# Side-chain swaps in a nanobody against an HMA domain-containing protein

The target was an HMA domain-containing protein from Verrucomicrobiota.

Target sequence: MIEIEIYAAGVRNLEKILELDHELEAVPGLRYKVDSNHDIVYLDFDEPTLRIQEIRSIFRKIGLDPRVVGAVPDELNPKSKTQPLHLPS

Starting nanobody: QVQLVESGGALVQPGGSLRLSCAASGFTFSRSITRWYRQAPGKEREWVAAILSPGDPTTYEDSVKGRFTISRDDARNTVYLQMNSLKPEDTAVYYCAATEYESISGIPLSSELTHWGQGTQVTVSS

Modelled complex:
């Protein structure tokens, strides 16, 4: 179980919640919640099916500026200074 | 016990219109994200439209924008898909799917928490 928190100013807007849902609903093993009091999205993965860069791109695609709260879990941020994962990074 | 039932699917000529209904029992649309999906024979299921309640913002797949409208009627506890200017490529089984939540704060927005209907057939052919 891999957990990450994303702050994105404006994500509590209902149209943005709907846009975010459209981007994330097809991602297998992903659960997410929006905290509309704090503009925070909580993401919870069974497996690292998305990298942190892909997660950021989803938010930017819907017009938001994502900021990770705390540290990026290693599973989502493959070792950038040693080896790529199986997929291109 | 949650149940979603789609209705209104029919055979219709190109250029025609149809209104699909998704009626709920044991569930209310007033605090939900509701989506329409469709699946044509031999194809993967595709997302068509969504509505978030309350406030009722909507979004649509590009191929249906301007032709389809999703809406909600609280009094009937029903979500609709109004389909205009129908084309043969709109032929599919249409599914209603909905995720209920208690409040926006802390809503678990996940496909794993979604209730699905059994589908209604729409056929567009001369």
């Amino acid at each position: 179980m891999i957990e990450i928190e994303i702050y994105a100013a404006g994500v509590r807007n209902l149209e943005k919640i709907l846009e975010l849902d459209h981007e994330l609903e097809a991602v297998p093993g992903l659960r997410y919640k929006v905290d509309s009091n704090h503009d925070i999205v909580y993401l919870d993965f069974d497996e690292p099916t998305l990298r942190i860069q892909e997660i950021r791109s989803i938010f930017r695609k819907i017009g938001l500026d994502p900021r990770v709260v705390g540290a990026v879990p290693d599973e989502l941020n493959p070792k950038s200074k040693t080896q790529p994962l199986h997929l291109p990074s | 016990q949650v149940q979603l039932v789609e209705s209104g699917g029919a055979l219709v000529q190109p250029g025609g219109s149809l209104r699909l209904s998704c009626a709920a029992s044991g569930f209310t649309f007033s605090r939900s994200i509701t989506r329409w999906y469709r699946q044509a024979p031999g194809k993967e299921r595709e997302w068509v439209a969504a509505i978030l309640s309350p406030g009722d913002p909507t979004t649509y797949e590009d191929s249906v924008k301007g032709r389809f409208t999703i809406s909600r009627d609280d009094a009937r506890n029903t979500v609709y898909l109004q389909m205009n200017s129908l084309k043969p490529e709109d032929t599919a089984v249409y599914y209603c799917a909905a995720t209920e939540y208690e409040s926006i704060s802390g809503i678990p927005l996940s496909s794993e928490l979604t209730h699905w209907g059994q589908g209604t057939q729409v056929t567009v052919s001369s």

All structures and binding outcomes here were predicted by computation, and none was measured.

## Step 1: Ser105 to Gln, Ser111 to Lys

Basically, these two CDR3 swaps left predicted binding about where it was. The nanobody's Ser105 had made a backbone hydrogen bond to target Ser36, while Ser111 grazed target Glu25. The variant could not be placed reliably, and the starting design remained the parent, the best design so far.

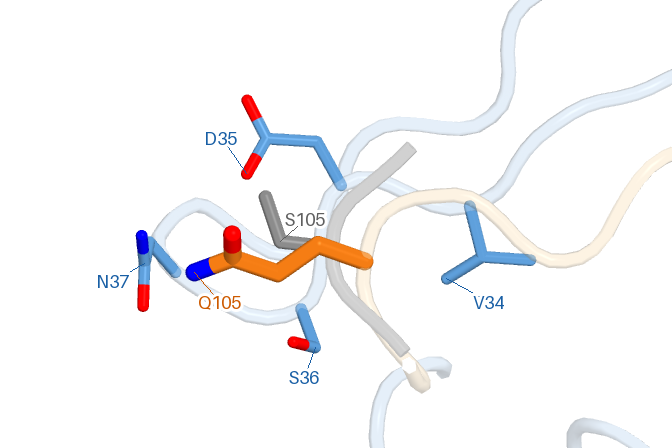
Ser105 to Gln near target Val34, Asp35, Ser36 and Asn37, with the old side chain gray, the new one orange and target residues blue. The close-ups each come from a single predicted structure, whose polar contacts are dashed; the text follows the consensus of the predictions, so the two can differ.

## Step 2: Thr59 to Leu, Pro108 to Thr, Glu112 to Trp

Applied to the parent, these swaps favored predicted binding. In CDR2, Thr59 had reached only Leu18 of the target helix, whereas the longer, nonpolar leucine also covered Glu19 and His22. Thr108 rested on target Lys33, as proline had. Trp112 traded a salt bridge with target Arg31 for packing against Arg31 and Gly29, and removed a negative charge near target Asp46.

Broader packing and less repulsion may both have helped. All three swaps were carried forward.

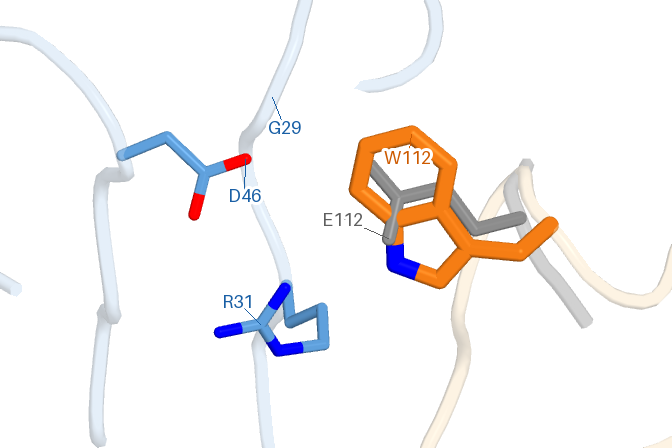
Glu112 to Trp beside target Gly29, Arg31 and Asp46.

## Step 3: Leu59 to Thr, Thr108 to Ile

With this pair, predicted binding came out weaker than for the parent. Thr59 retreated to target Leu18 alone, and Ile108 let go of target Lys33. The nanobody also shifted, its Leu109 losing packing against target Asp21 and Tyr32. Neither swap was kept.

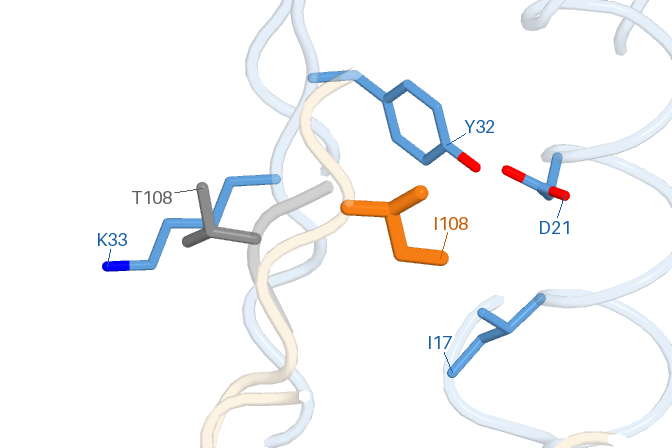
Thr108 to Ile with target Ile17, Asp21, Tyr32 and Lys33.

## Step 4: Arg35 to Tyr, Gly106 to Arg, Leu109 to Tyr

These swaps pushed predicted binding downward and were dropped. In CDR1, Tyr35 offered only a hydrogen bond to target Asp21, where arginine had formed a salt bridge. Arg106 brought a probably unwelcome positive charge beside target Lys33. Tyr109 lay against target Glu25 and Tyr32 but lost the backbone bond to Tyr32.

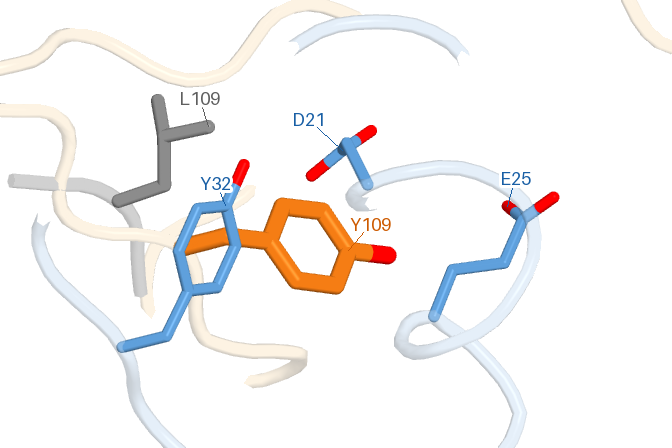
Leu109 to Tyr among target Asp21, Glu25 and Tyr32.

## Step 5: Pro57 to Asn, Leu59 to Trp, Ser105 to His, Leu109 to Tyr

Applied to the parent, this set strongly disfavored predicted binding. Pro57 and Leu59 had covered the target helix, while Ser105 and Leu109 hydrogen-bonded to target Lys33 and Tyr32, respectively. No dependable pose emerged to explain the loss, and the parent stood.

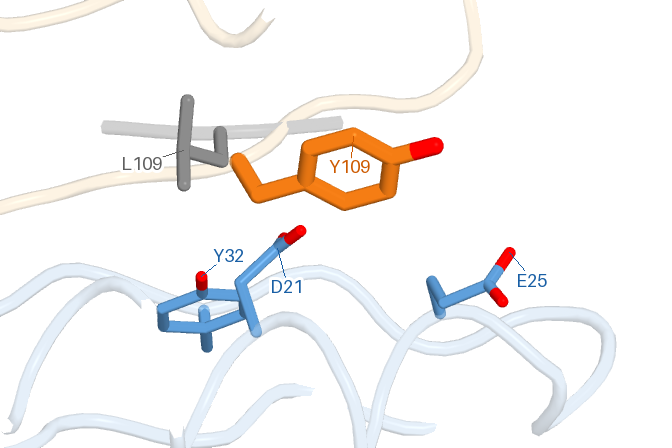
Leu109 to Tyr, overlaid on the parent's pose, near target Asp21, Glu25 and Tyr32.

## Step 6: Thr99 to Val, Ser105 to Gly

With these swaps, modelled binding came out stronger than for the parent. Position 99 made no lasting target contact in either form, and Gly105 gave up serine's hydrogen bond to target Lys33. The gains lay nearby in CDR3: Ile104 and Gly106 formed backbone hydrogen bonds to target Asn37, and Ile107 paired backbones with target Ser36. Leu109 now paired with target Val34, and Ser111 with target Tyr32.

Glycine allows backbone angles that other residues resist, so it may have let the loop settle along the target strand, although Val99 could also have contributed. Both swaps entered the parent.

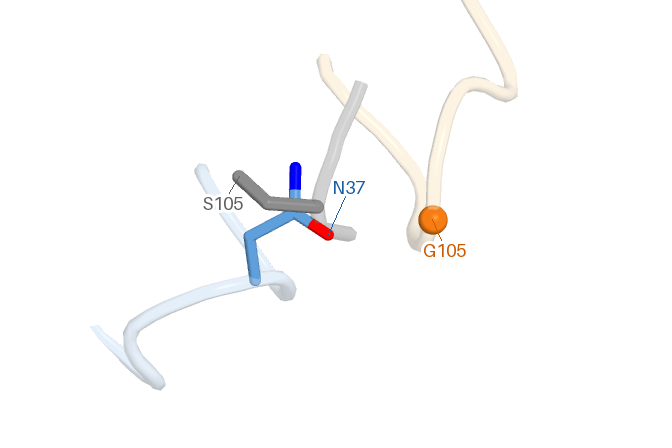
Ser105 to Gly near target Asn37, with the old nanobody overlaid on the new pose.

## Step 7: Ala50 to Leu, Gly105 to Tyr, Leu109 to Trp, Ser111 to Arg

Basically, these swaps pushed predicted binding far downward. Ala50 had skimmed target Leu18, and Leu109 and Ser111 had held the target strand. Every replacement was larger, which suggested crowding, but the discarded variant gave no reliable pose to check.

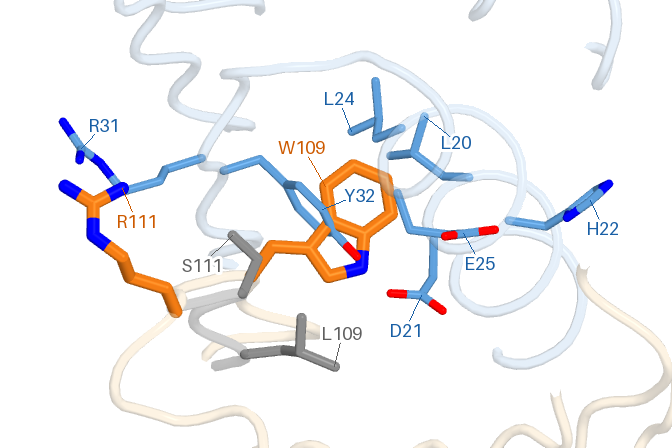
Leu109 to Trp and Ser111 to Arg, overlaid on the parent's pose, near target Asp21, Glu25, Arg31 and Tyr32.

## Step 8: Arg35 to His, Ile107 to Leu, Leu109 to Trp, Ser111 to Tyr

Applied to the parent, this combination heavily disfavored computed binding and was dropped. Histidine, shorter and mostly neutral, was unlikely to preserve the salt bridge to target Asp21, and the other swaps all altered residues paired with the target backbone. The new contacts were too uncertain to read.

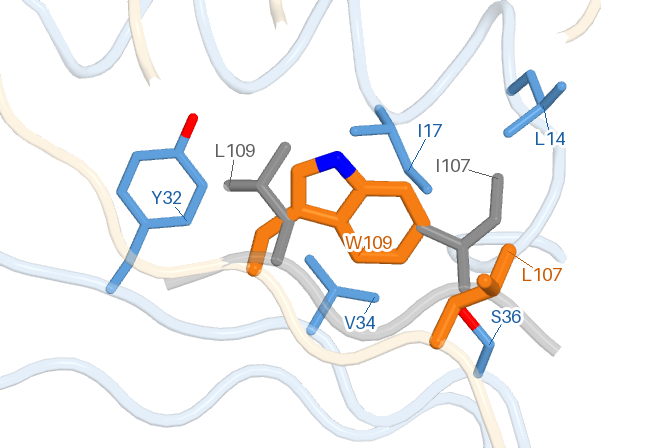
Ile107 to Leu and Leu109 to Trp with target Leu14, Ile17, Tyr32, Val34 and Ser36.

## Step 9: Pro57 to Ser, Gly105 to Ile, Gly106 to Lys

With these swaps, predicted binding came out much weaker than for the parent. Ser57 only brushed target Leu14, Glu15 and Leu18, where proline had packed. Ile105 paired with target Ser36 and Lys106 leaned on target Asp35, but Ile107 and Leu109 lost their backbone pairing, apparently a poor trade.

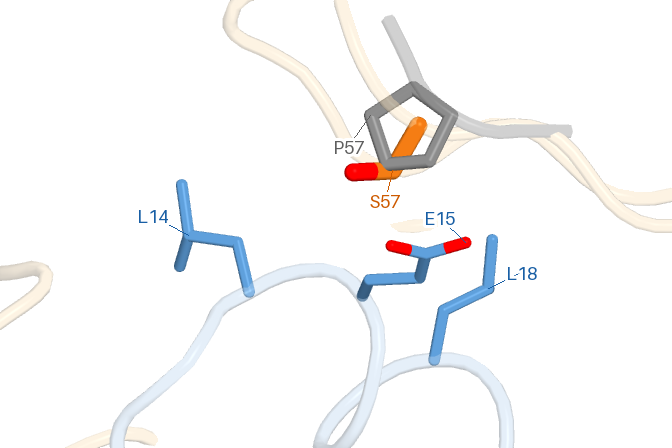
Pro57 to Ser beside target Leu14, Glu15 and Leu18.

## Step 10: Leu59 to Thr, Val99 to Thr, Thr108 to Pro, Trp112 to Glu

These reversions pushed modelled binding sharply downward. Thr59 lost target Glu19 and His22, Pro108 hardly reached target Lys33, and the loop's bonds to target Asn37 vanished. Glu112 regained its salt bridge with target Arg31, which did not compensate. Gly105 was still present, so it seemed unable to hold the loop's arrangement alone.

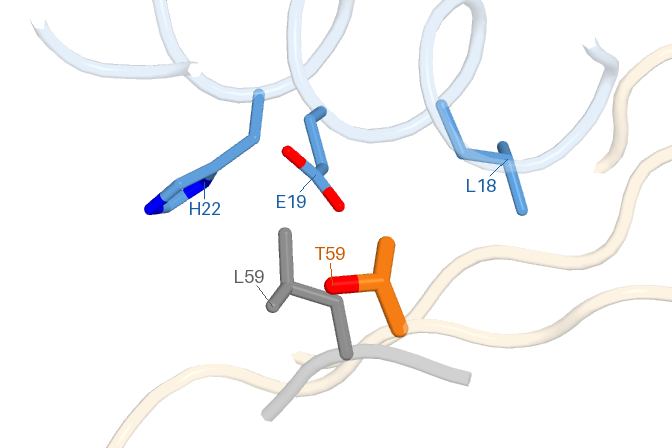
Leu59 to Thr beside target Leu18, Glu19 and His22.

## Step 11: Asp56 to Gly, Ile104 to Pro, Ser110 to Thr, Thr114 to Leu

Applied to the parent, these swaps favored predicted binding, and all four were kept. Positions 56 and 114 had no stable target contact before or after, position 110 still grazed target Tyr32 and Lys33, and Pro104 lost a backbone bond to target Asn37. Elsewhere, the nanobody's Arg35 gained a second salt bridge, to target Glu25.

The swapped residues' own contacts did not explain the gain. Proline may have stiffened the loop in a useful shape.

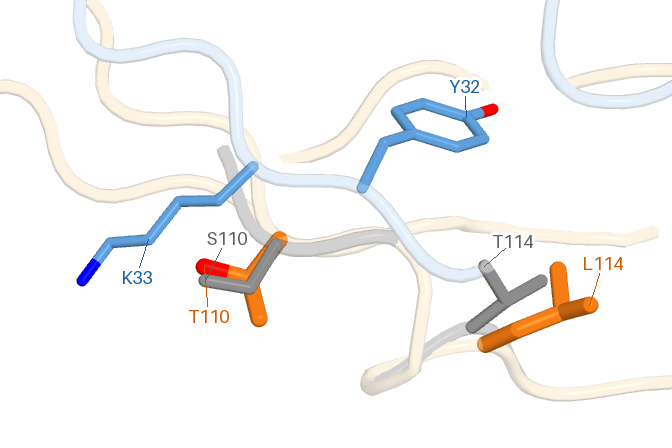
Ser110 to Thr and Thr114 to Leu with target Tyr32 and Lys33.

## Step 12: Leu59 to Thr, Ile107 to Met

With this pair, computed binding came out far weaker than for the new parent. Met107 kept the backbone bonds to target Ser36 but left nonpolar Ile17 for polar Ser36 and Asn37. Thr59 again covered less of the target helix, so lost packing at both sites was a plausible cause.

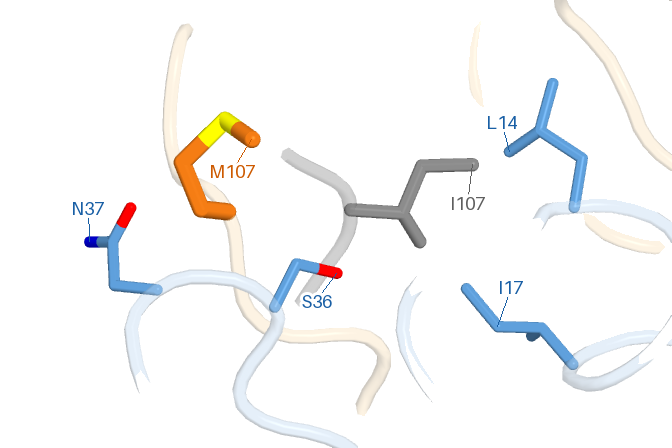
Ile107 to Met among target Leu14, Ile17, Ser36 and Asn37.

## Step 13: Gly106 to Glu, Ile107 to Met

Basically, these swaps drove predicted binding steeply downward. Glu106 formed a salt bridge with target Lys33, but sat near the like-charged Asp35 and lost the bond to Asn37. Met107 stayed on target Ile17 this time, while its backbone partner changed from Ser36 to Val34, suggesting that the loop had slipped.

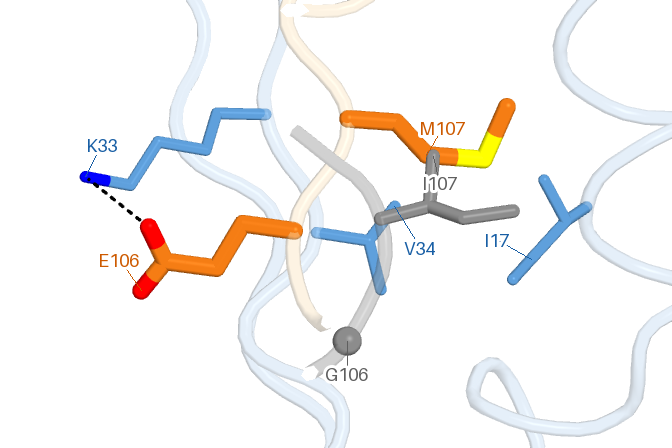
Ile107 to Met and Gly106 to Glu near target Ile17, Lys33 and Val34, with the parent overlaid on the new pose.

## Step 14: Arg31 to Asn, Leu59 to Thr, Trp112 to Asp, Leu114 to Thr

Applied to the parent, this set strongly disfavored modelled binding. Nanobody positions 31 and 114 made no persistent target contact. Asp112 exchanged packing on target Arg31 and Lys33 for a hydrogen bond to the Gly29 backbone and likely repulsion from Asp46. Thr59 held only target Leu18, and the nanobody shifted, changing CDR3's backbone partners.

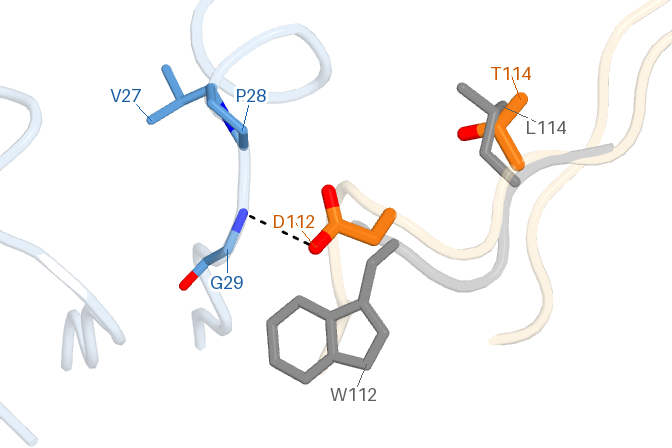
Trp112 to Asp and Leu114 to Thr near target Val27, Pro28 and Gly29, with the parent overlaid on the new pose.

## Step 15: Leu52 to Val, Gly106 to Asn

With these swaps, predicted binding came out weaker than for the parent. Val52 still touched target Leu14, although the nanobody's Ile33 lost target Leu18. Asn106 lay against target Ser36 and Asn37 without glycine's backbone hydrogen bond. Either loss could have mattered.

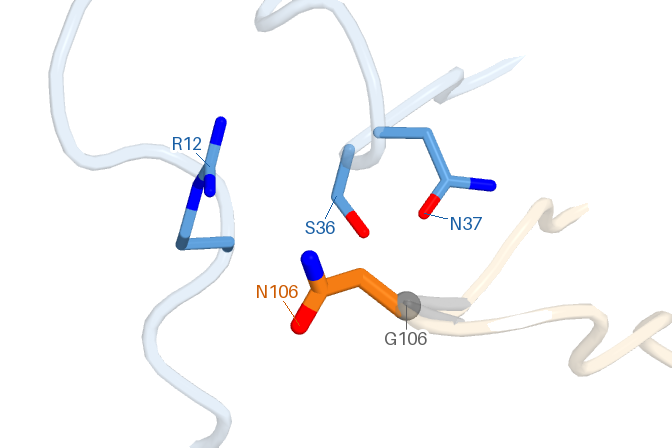
Gly106 to Asn near target Arg12, Ser36 and Asn37.

## Step 16: Leu59 to Met, Thr110 to Met, Ser111 to Val, Trp112 to Leu

These swaps pushed computed binding far downward. Met59 matched leucine's contacts, and Met110 and Leu112 both found packing on target Tyr32. However, Val111, which has no hydroxyl, lost all of serine's bonds to that tyrosine, and Ile107 lost its pairing with target Ser36. Nonpolar contact seemed a poor substitute for these hydrogen bonds.

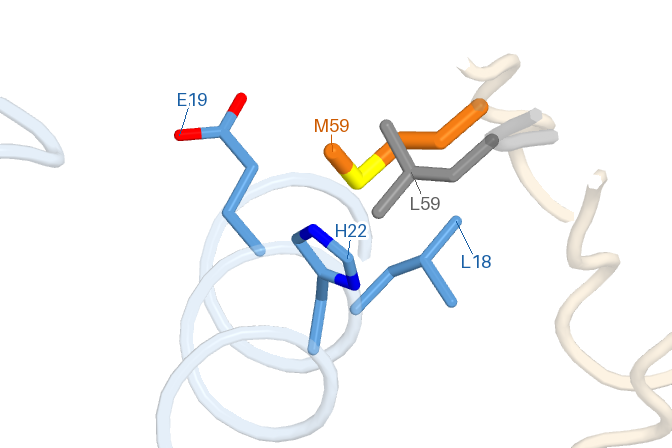
Leu59 to Met beside target Leu18, Glu19 and His22.

## Step 17: Thr108 to Gly, Trp112 to Glu

Applied to the parent, this pair greatly disfavored predicted binding. Thr108 and Trp112 had together covered the long side chains of target Lys33 and Arg31. Gly108 made no steady contact, and Glu112 scarcely reached Arg31 despite its opposite charge. The loop's bonds to target Ser36 and Asn37 also went, perhaps for lack of that support.

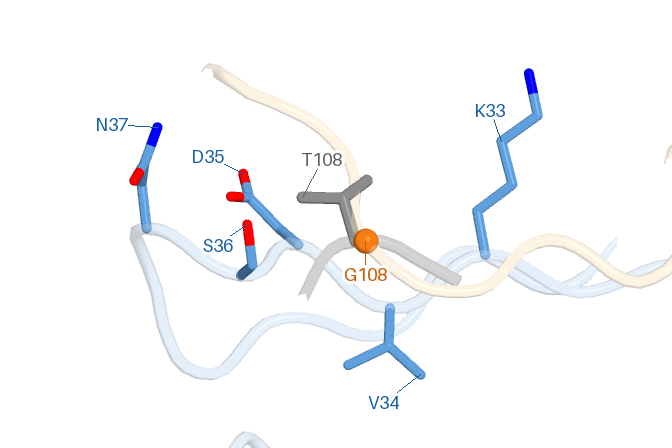
Thr108 to Gly along target Lys33 through Asn37.

## Step 18: Gly56 to Asp, Leu59 to Thr, Pro104 to Ile, Trp112 to Pro

With these swaps, modelled binding came out much weaker than for the parent. Asp56 and Ile104 made little or no contact, Thr59 kept only target Leu18, and Pro112 abandoned target Arg31 and Lys33. As in step 14, the pose moved, pairing Ile107 with target Val34 and Leu109 with target Tyr32.

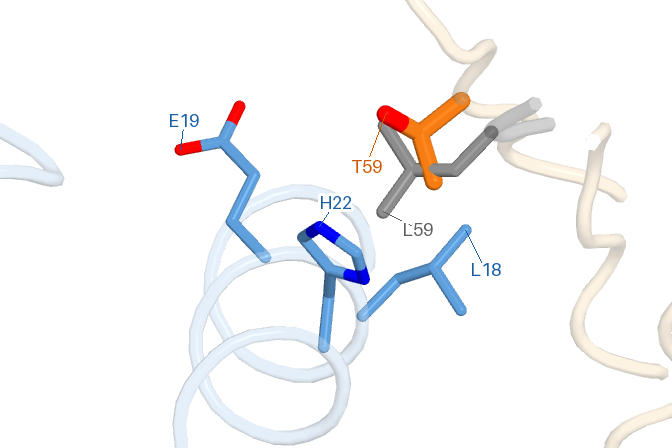
Leu59 to Thr with target Leu18, Glu19 and His22.

## Step 19: Pro104 to Tyr, Gly106 to Thr, Thr110 to Gln, Ser111 to Thr

Basically, this set sent predicted binding sharply downward. Tyr104 and Gln110 found little to touch, and Thr106 left target Asn37 for Lys33. Thr111 retained a hydroxyl yet lost the bonds to target Tyr32, and pairing with target Val34 and Ser36 disappeared too. As with valine, branching close to the backbone may have fitted poorly at 111.

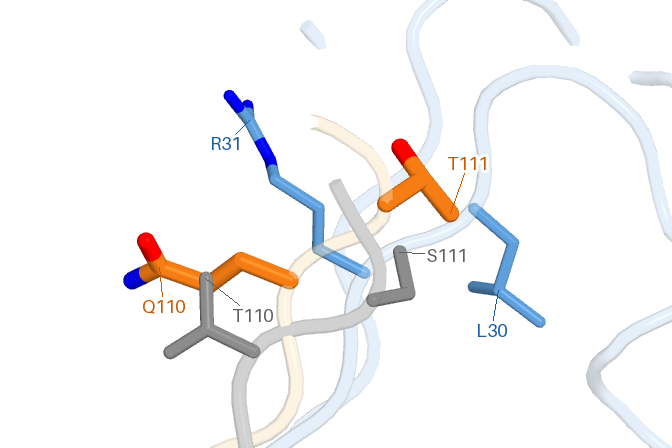
Ser111 to Thr and Thr110 to Gln near target Leu30 and Arg31, with the parent overlaid on the new pose.

## The resulting design

The best design was the parent formed in step 11, predicted to bind far better than the start and modelled with a confident interface. It carried Leu59, Thr108 and Trp112 from step 2, Val99 and Gly105 from step 6, and Gly56, Pro104, Thr110 and Leu114 from step 11.

Final nanobody: QVQLVESGGALVQPGGSLRLSCAASGFTFSRSITRWYRQAPGKEREWVAAILSPGGPTLYEDSVKGRFTISRDDARNTVYLQMNSLKPEDTAVYYCAAVEYESPGGITLTSWLLHWGQGTQVTVSS

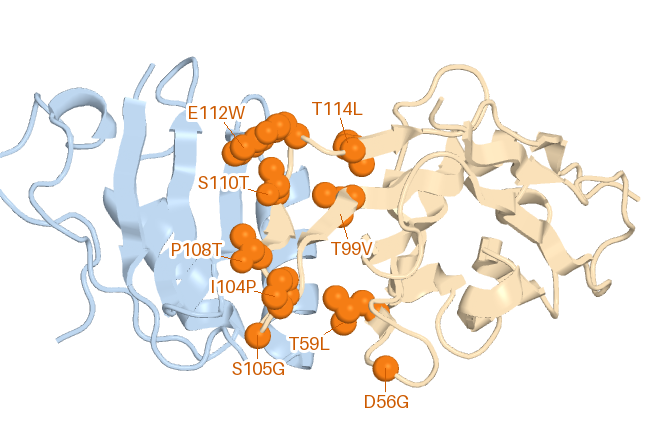
The final complex, with the target pale blue, the nanobody pale orange and side chains that differ from the start as orange spheres.

## What the target wants from a binder

On the target helix, the predictions favored nonpolar cover for Leu14, Leu18 and His22, supplied by the nanobody's Ile33, Trp47, Leu52, Pro57 and Leu59. The helix's acidic residues took polar partners: nanobody Arg35 bridged Asp21 and Glu25, and Tyr37 hydrogen-bonded to Glu25.

Along the target strand and adjoining loop, they favored backbone pairing of nanobody Ile107, Leu109 and Ser111 with Ser36, Val34 and Tyr32, respectively. That arrangement went with glycines at 105 and 106, aliphatic side chains at 107 and 109, a small serine at 111, and Thr108 and a broad aromatic Trp112 over target Lys33 and Arg31.

The predictions disfavored variants that shortened Leu59 to threonine, added a side chain at 106, put an aromatic ring at 109, or replaced Arg35, Ile107 or Trp112. Because every step combined swaps, these preferences rested on recurring patterns rather than on any swap tested alone.